Side-chain substitutions in a minibinder against a GNAT family acetyltransferase

The target was an acetyltransferase (GNAT) family protein, or possibly one domain of it.

Target sequence: MGPRRPPTAETPVIRTARIDDPLARPLLDELRREYTERYGSLGDSELSSVPAAHFAPPDGLLLLLVLDGRPVAGGAYRRHDARTAEVKRMWTASDSRRRGHARTVLAALERAAARAGYTRMHLTTGPRQPEARALYLAAGYTPGFDPAADPETLGPLPFDKVLAPAAPEDAPAAPAVRARAGTATRAGRADR

Starting binder sequence: MEEKEYELTLELTEEELKLLFSPENAEKIIELASNPKPFSAGMRGIKIIISQDENGRIIIRGKRKGKEVTREELLEAANKFMKNFSNYLQ

This is the structural model for those sequences.
């Protein structure tokens, strides 16, 4: 009786990576395609201009959700201020949508940010990304804009969330707080 | 029910654009205008559309329901849009 090959893995695993790691390439390639389609060459320039270090410890983080060695979703945070992390680069592979992957990655980012000492999560998203708006509303983020307003006339849509405290087994990491504890921007001050 | 839509169009050379915007924002506008499809986004209650005509003129259109769009309002909205462009991307 020979060994049976196991069935296809069914449980994705969260992994950390640097955003310039080959494992993160599918995230960057698909985001680039999507943003170039929406914003032309300027969208591509913006994605290329952000240093990888912004999404790396101690101040940032990139997480990938990996299934059978392939990334199927991902996201990152970077420092917004002394107490606030900013979500960036949320992505779900086009062939893996509608499986809860984005929510899984977001929850993992929130837990990691809390462990790193952040007490708030902030983000902005383009007004023509209804899937992103639905994700953050369902995840308990507070919109800093009128959800009934015509999205064709809105600028970037801010969302904010107070993070649950890290559980005790999660908590020993020193906070990533700088001496210049940036004046923590209150939720709703969109122009700062 | 039939709130009127107002529109203002600015037709600018690159030289005029550089007089009206910072060098960084002017370069961003030129880059957006060079896209094969007109670019559009919202800012400050105005829908902004950026394109380029066949002669290389930069076309900035501002559209809003219920209230005329002034030249000053459109230039301010376009400048603020360019300053905040990175926030339109996640």
């Amino acid at each position: 009786m020979g060994p049976r090959r196991p069935p296809t893995a069914e449980t994705p695993v969260i992994r950390t990576a640097r955003i310039d790691d080959p494992l993160a390439r599918p995230l960057l390639d698909e985001l680039r395609r999507e943003y170039t389609e929406r914003y032309g060459s300027l969208g591509d320039s913006e994605l290329s201009s952000v240093p990888a270090a912004h999404f790396a410890p101690p101040d940032g983080l990139l997480l990938l959700l990996v299934l059978d060695g392939r990334p199927v979703a991902g996201g990152a945070y970077r420092r917004h201020d002394a107490r606030t992390a900013e979500v960036k680069r949320m992505w779900t592979a086009s062939d893996s949508r509608r499986r809860g992957h984005a929510r899984t990655v977001l929850a993992a980012l929130e837990r990691a940010a809390a462990r790193a000492g952040y007490t708030r999560m902030h983000l902005t998203t383009g007004p023509r990304q209804p899937e992103a708006r639905a994700l953050y509303l369902a995840a308990g983020y507070t919109p800093g804009f009128d959800p009934a307003a015509d999205p064709e006339t809105l600028g970037p849509l801010p969302f904010d969330k107070v993070l649950a405290p890290a559980a005790p087994e999660d908590a020993p990491a020193a906070p990533a707080v700088r001496a210049r504890a940036g004046t923590a921007t209150r939720a709703g001050r969109a122009d700062r | 029910m039939e709130e009127k839509e107002y529109e203002l169009t600015l037709e600018l050379t690159e030289e005029e654009l550089k007089l009206l915007f910072s060098p960084e924002n002017a370069e961003k506008i030129i880059e957006l205008a060079s896209n094969p499809k007109p670019f559009s986004a919202g800012m400050r209650g105005i829908k902004i559309i950026i394109s380029q005509d066949e002669n290389g003129r930069i076309i900035i259109r501002g559209k809003r329901k219920g209230k005329e769009v002034t030249r000053e309002e459109l230039l301010e909205a376009a400048n603020k849009f360019m300053k905040n462009f990175s926030n339109y991307l996640q």

Every structure and every effect on binding described here was computed by a predictive model, not measured.

The first trial made the substitution L89F in the binder, where the loop leucine lay against target Y35, Y39 and E46. Predicted binding was essentially unchanged, and the leucine stayed. Phenylalanine kept those contacts and a backbone hydrogen bond to target K88 while also reaching target G43, suggesting that the site accepts either hydrophobic side chain.

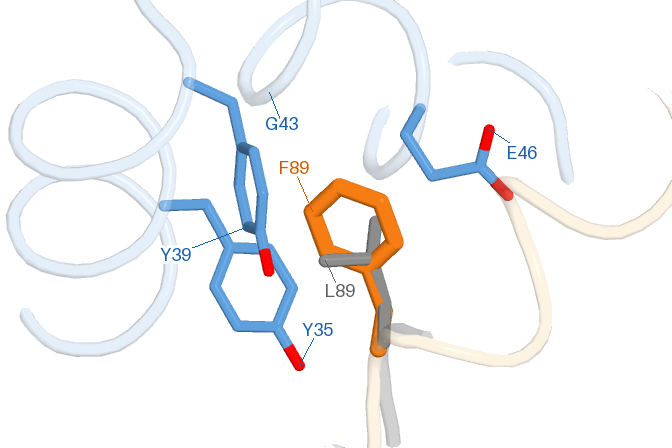
L89F with target Y35, Y39, G43 and E46, showing the old side chain in gray, the new one in orange and target residues in blue. Dashes in these pictures mark polar contacts in a single prediction; the text goes by what most predictions agree on, which may be fewer bonds.

The next trial, K37R, replaced a binder loop lysine that only grazed target E37. The calculation had no preference, so lysine was retained. Arginine preserved the positive charge but found no lasting partner on the target.

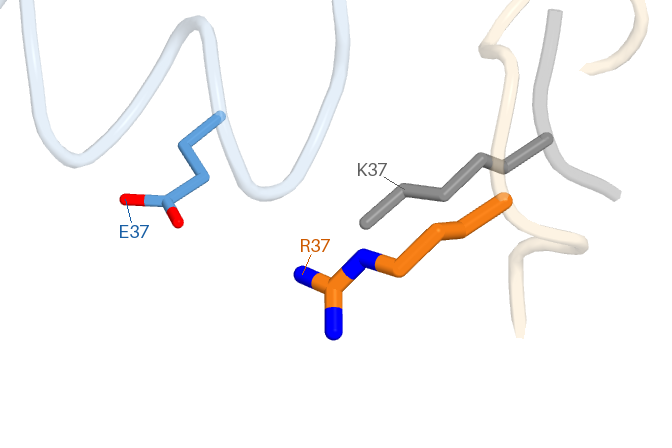
K37R with target E37.

F39Y added a hydroxyl to a ring in the binder's second strand that rested on the target's own Y39. This variant was expected to bind about as well and was not adopted. Tyrosine maintained the aromatic contact, and a new backbone hydrogen bond between binder S86 and target K88 brought no evident benefit.

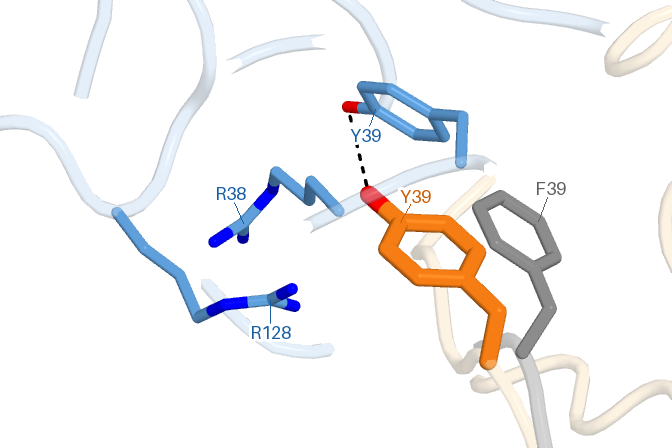
F39Y with target R38, Y39 and R128.

N35L/S40V/R44N changed three binder residues together. Loop residue N35 had skimmed target Y39, G40 and S41, strand residue S40 had hydrogen-bonded to target R128, and loop residue R44 had brushed target T153. The combination was predicted to strengthen binding and became the best design so far. L35 settled against target Y39, V40 kept only the backbone hydrogen bond to R128, and N44 remained marginal. Extra nonpolar cover for the target tyrosine may have helped, but no substitution was tested separately.

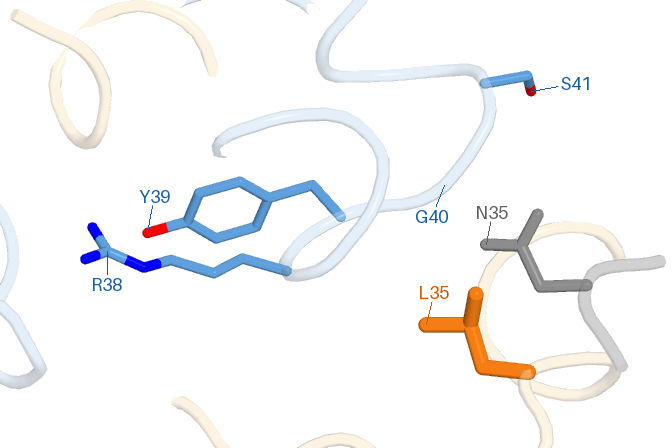
N35L with target R38, Y39, G40 and S41.

On that background, F81D replaced a phenylalanine in the binder's third helix that had no steady contact with the target. The calculation favored it, and it was carried forward. Aspartate only approached target G155 and P156, too little to explain the gain directly. Elsewhere, binder Y88 gained packing and a backbone hydrogen bond with target Y39, and binder E31 bonded to the backbone of target S41, while binder L32 and M43 each lost a contact. A small shift in the binder's seating may have been responsible.

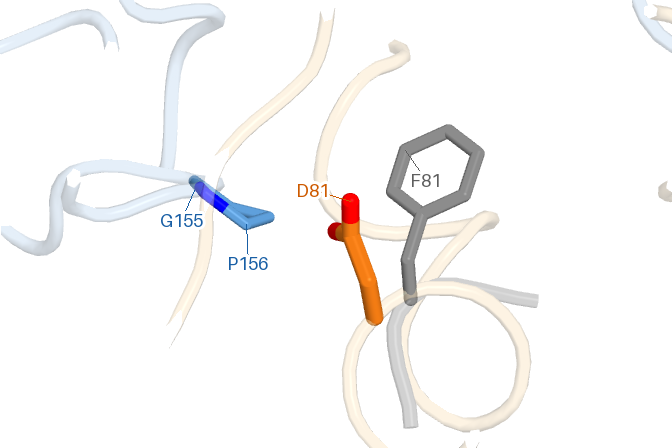
F81D with target G155 and P156.

N79Q lengthened an amide side chain in the same helix, again at a position without steady target contact. It was predicted to leave binding about the same and was set aside. Glutamine likewise stayed clear of the interface.

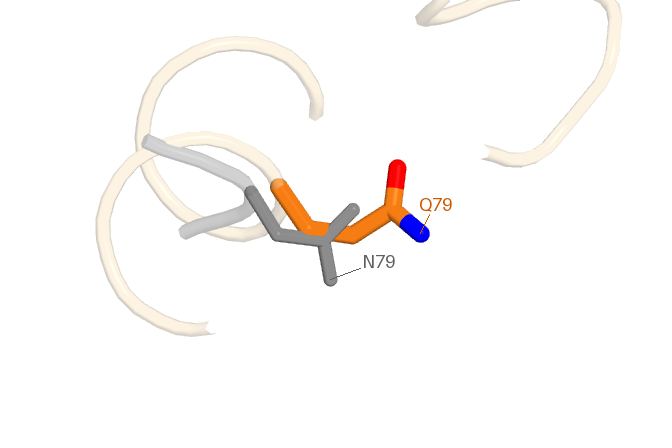
N79Q, with no target residue near enough to be drawn.

M43G removed the side chain of a binder strand residue whose backbone was hydrogen-bonded to that of target T153. The variant was expected to be a stronger binder and became the best design so far. Glycine preserved the bond, and binder V40 gained contact with target E152. Because this pairing uses only main-chain atoms, shedding the side chain may have let the strand fit more comfortably.

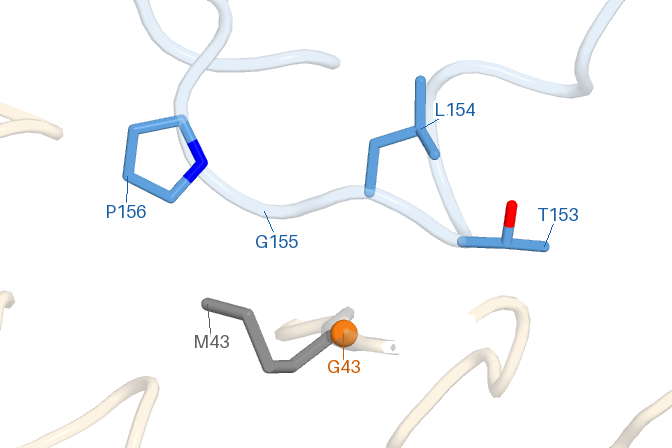
M43G with target T153, L154, G155 and P156.

In the binder's third strand, I46T replaced an isoleucine lying at the fringe of target E152 and T153. The calculation disfavored it, and isoleucine was kept. Threonine still grazed T153, so the contacts explain little. The smaller, more polar residue may have supported the binder's own fold less well.

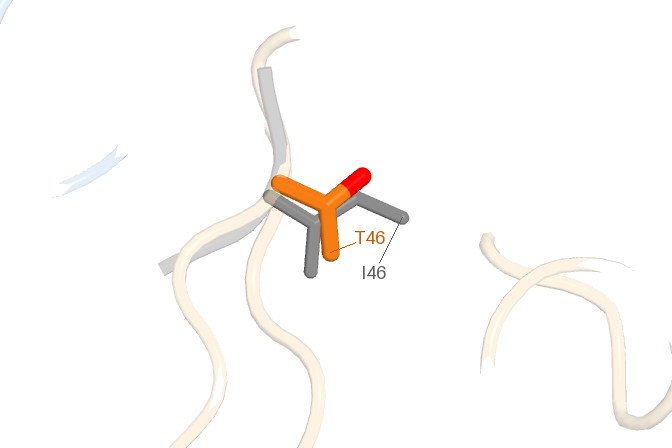
I46T, with no target residue near enough to be drawn.

The binder substitutions V40Q/G42M/N84L came next. V40 had rested against target R128 and E152, G42 had lightly touched the target stretch from E152 to G155, and helix residue N84 had brushed target P156. The set was predicted to weaken binding greatly and was dropped. No reliable bound arrangement emerged, so new contacts could not be assigned. Methionine may have crowded the space beside the glycine, although either companion could have contributed.

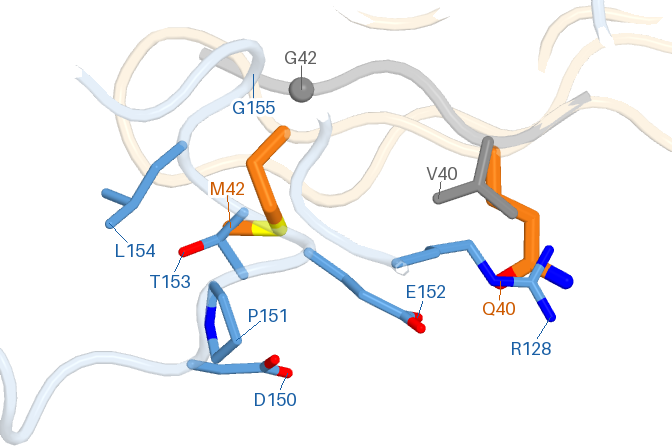
V40Q and G42M with target R128 and D150 through G155, the variant laid onto the earlier design's pose.

E31T shortened a glutamate in the binder's second helix that hydrogen-bonded to target S41 and lay against target L42. The calculation was indifferent, and glutamate remained. Threonine kept the L42 contact without the hydrogen bond, which therefore appeared dispensable.

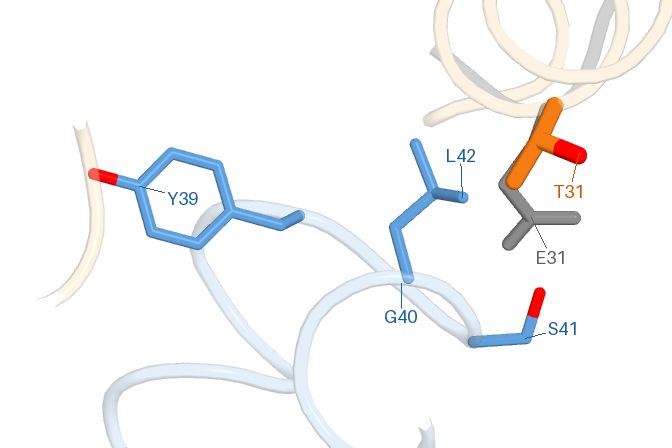
E31T with target Y39, G40, S41 and L42.

G43E placed an acidic side chain on the binder glycine paired with the backbone of target T153. This variant was expected to be a weaker binder and was discarded. Its own bond to T153 survived, but the one from binder G45 disappeared, as did the packing of binder V40 against target E152 and the bond from binder Y88 to target Y39. New backbone bonds to target R128 and L154 did not compensate. As methionine had also fared worse than glycine, a long side chain probably disturbed the fit here.

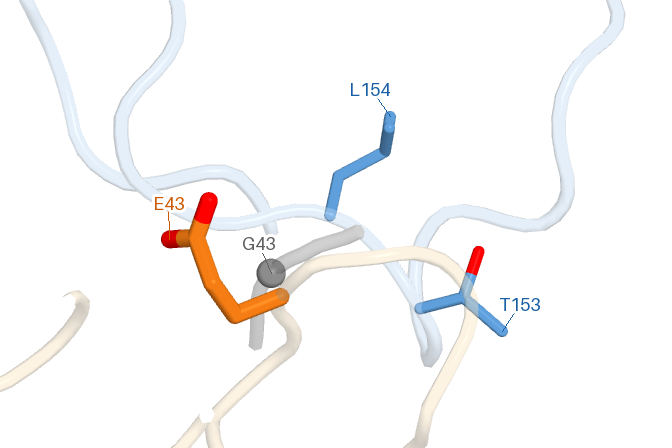
G43E with target T153 and L154.

E31N/G42Q/G45Y altered the binder glutamate beside target S41 and L42, the glycine skimming target E152 to G155, and a loop glycine bonded to the backbone of target T153. It was strongly disfavored by the calculation and was not kept. N31 and Q42 made only glancing contacts, Y45 made no steady one, and binder G43 also lost its bond to T153. Binder K28 and F85 gained contacts with target E46, but the backbone pairing was gone, plausibly because side chains had replaced one or both glycines.

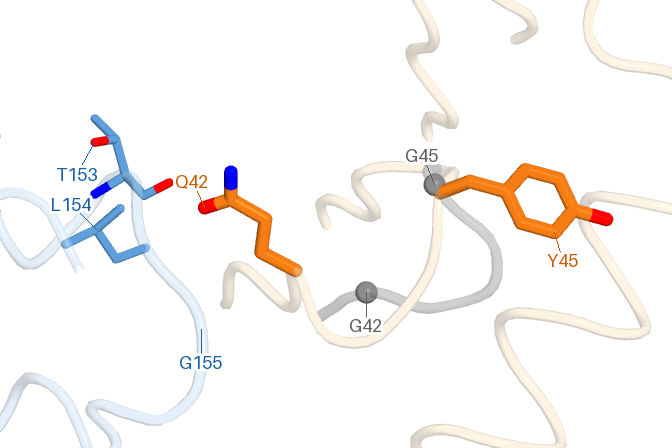
G42Q and G45Y with target T153, L154 and G155, the old binder laid onto the new pose.

F39L exchanged the binder ring resting on target Y39 for an aliphatic side chain. A much weaker binder was expected, and phenylalanine stayed. The model could not place the variant on the target with confidence. Since tyrosine had been tolerated, the position seemed to need a large, flat ring, with hydrophobicity alone being insufficient.

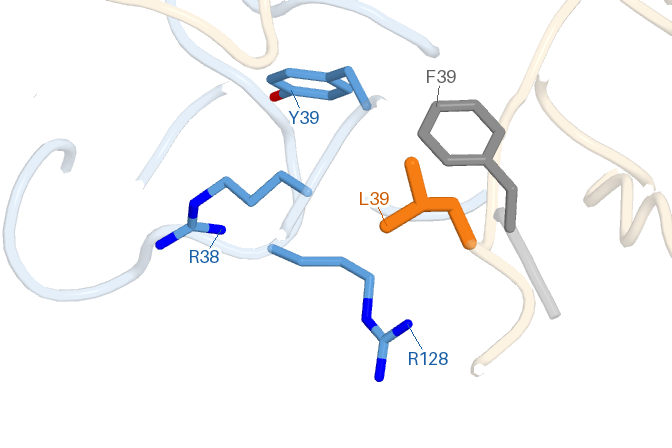
F39L with target R38, Y39 and R128, the variant laid onto the earlier design's pose.

E31V/G43Y/D81I changed the binder's contact with target S41 and L42, its glycine paired with target T153, and its aspartate near target G155 and P156. Predicted binding fell sharply, and the set was rejected. V31 still met L42, but Y43 lacked the backbone bond and I81 had no steady contact. Binder N87 lost its packing against target T124, and binder Y88 let go of target Y39. Bulk at 43 and a hydrophobic residue at 81 each reversed an earlier gain, so both were plausible causes.

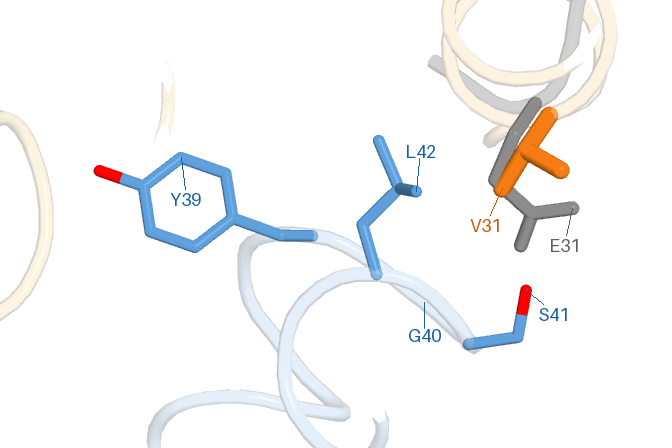
E31V with target Y39, G40, S41 and L42.

In L32W/G42E/I46H, the binder's helical L32 had lain against target Y39 and L42, while its G42 and I46 had bordered target E152 and T153. The calculation heavily disfavored the variant, which was not retained. It yielded no trustworthy docked structure. An oversized tryptophan, a glutamate near the acidic E152 or a more polar residue at 46 could each have done harm.

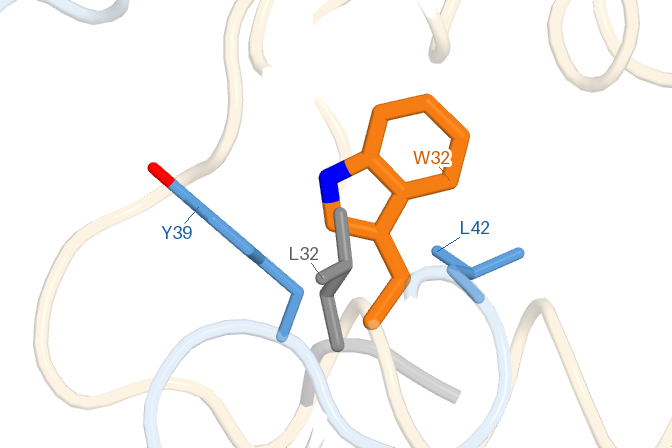
L32W with target Y39 and L42.

E31D/L35M/F39H replaced the binder glutamate touching target S41 and L42, along with two binder residues covering target Y39. These substitutions were predicted to weaken binding substantially and were left out. D31 only brushed S41. M35 and H39 both still met the target tyrosine, with M35 also reaching target G40, but binder Y88 lost its backbone bond to that tyrosine. The smaller, more polar histidine ring may have been a poor stand-in for phenylalanine, though its effect was not isolated.

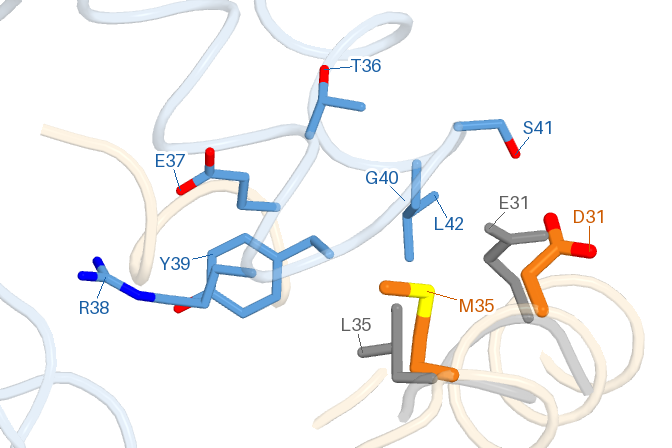
L35M and E31D with target T36 through L42.

The best design overall carried N35L/S40V/M43G/R44N/F81D. It had a confidently modelled interface and was expected to be a much stronger binder than the starting design.

Final binder sequence: MEEKEYELTLELTEEELKLLFSPENAEKIIELASLPKPFVAGGNGIKIIISQDENGRIIIRGKRKGKEVTREELLEAANKDMKNFSNYLQ

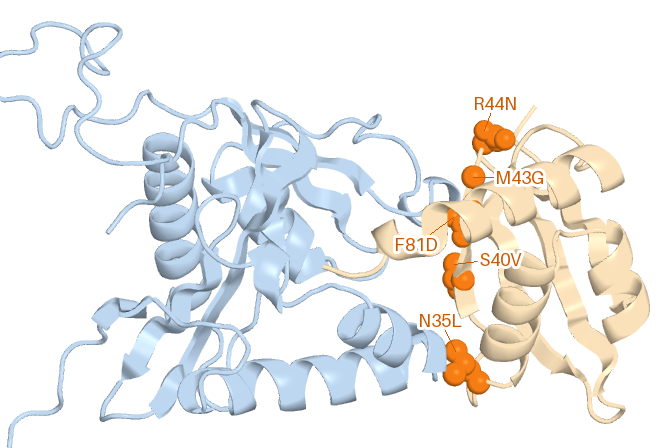
The final complex, with the target in pale blue, the binder in pale orange and side chains differing from the start as orange spheres.

For this target, the predictions favored a hydrophobic cluster around target Y39 and L42, supplied by binder L32, L35, F39 and F85. Binder position 39 did best with phenylalanine or tyrosine and poorly with leucine, whereas position 31 did not need its hydrogen bond. The binder's tail formed another anchor: N87 met target T124 and P156, Y88 met target Y39 and P127, and Q90 hydrogen-bonded to target Y35, R89 and Y136. Within that tail only position 89 was varied, and it accepted leucine or phenylalanine.

Along target E152 to G155, the predictions favored close backbone contact, with binder G43 and G45 bonded to T153, flanked by binder V40 and a salt bridge from binder K47 to E152. Isoleucine was preferred to threonine at binder position 46, and aspartate to phenylalanine at 81. They argued against long side chains at 43 and, less certainly, against replacing the glycines at 42 and 45, which were changed only in combinations.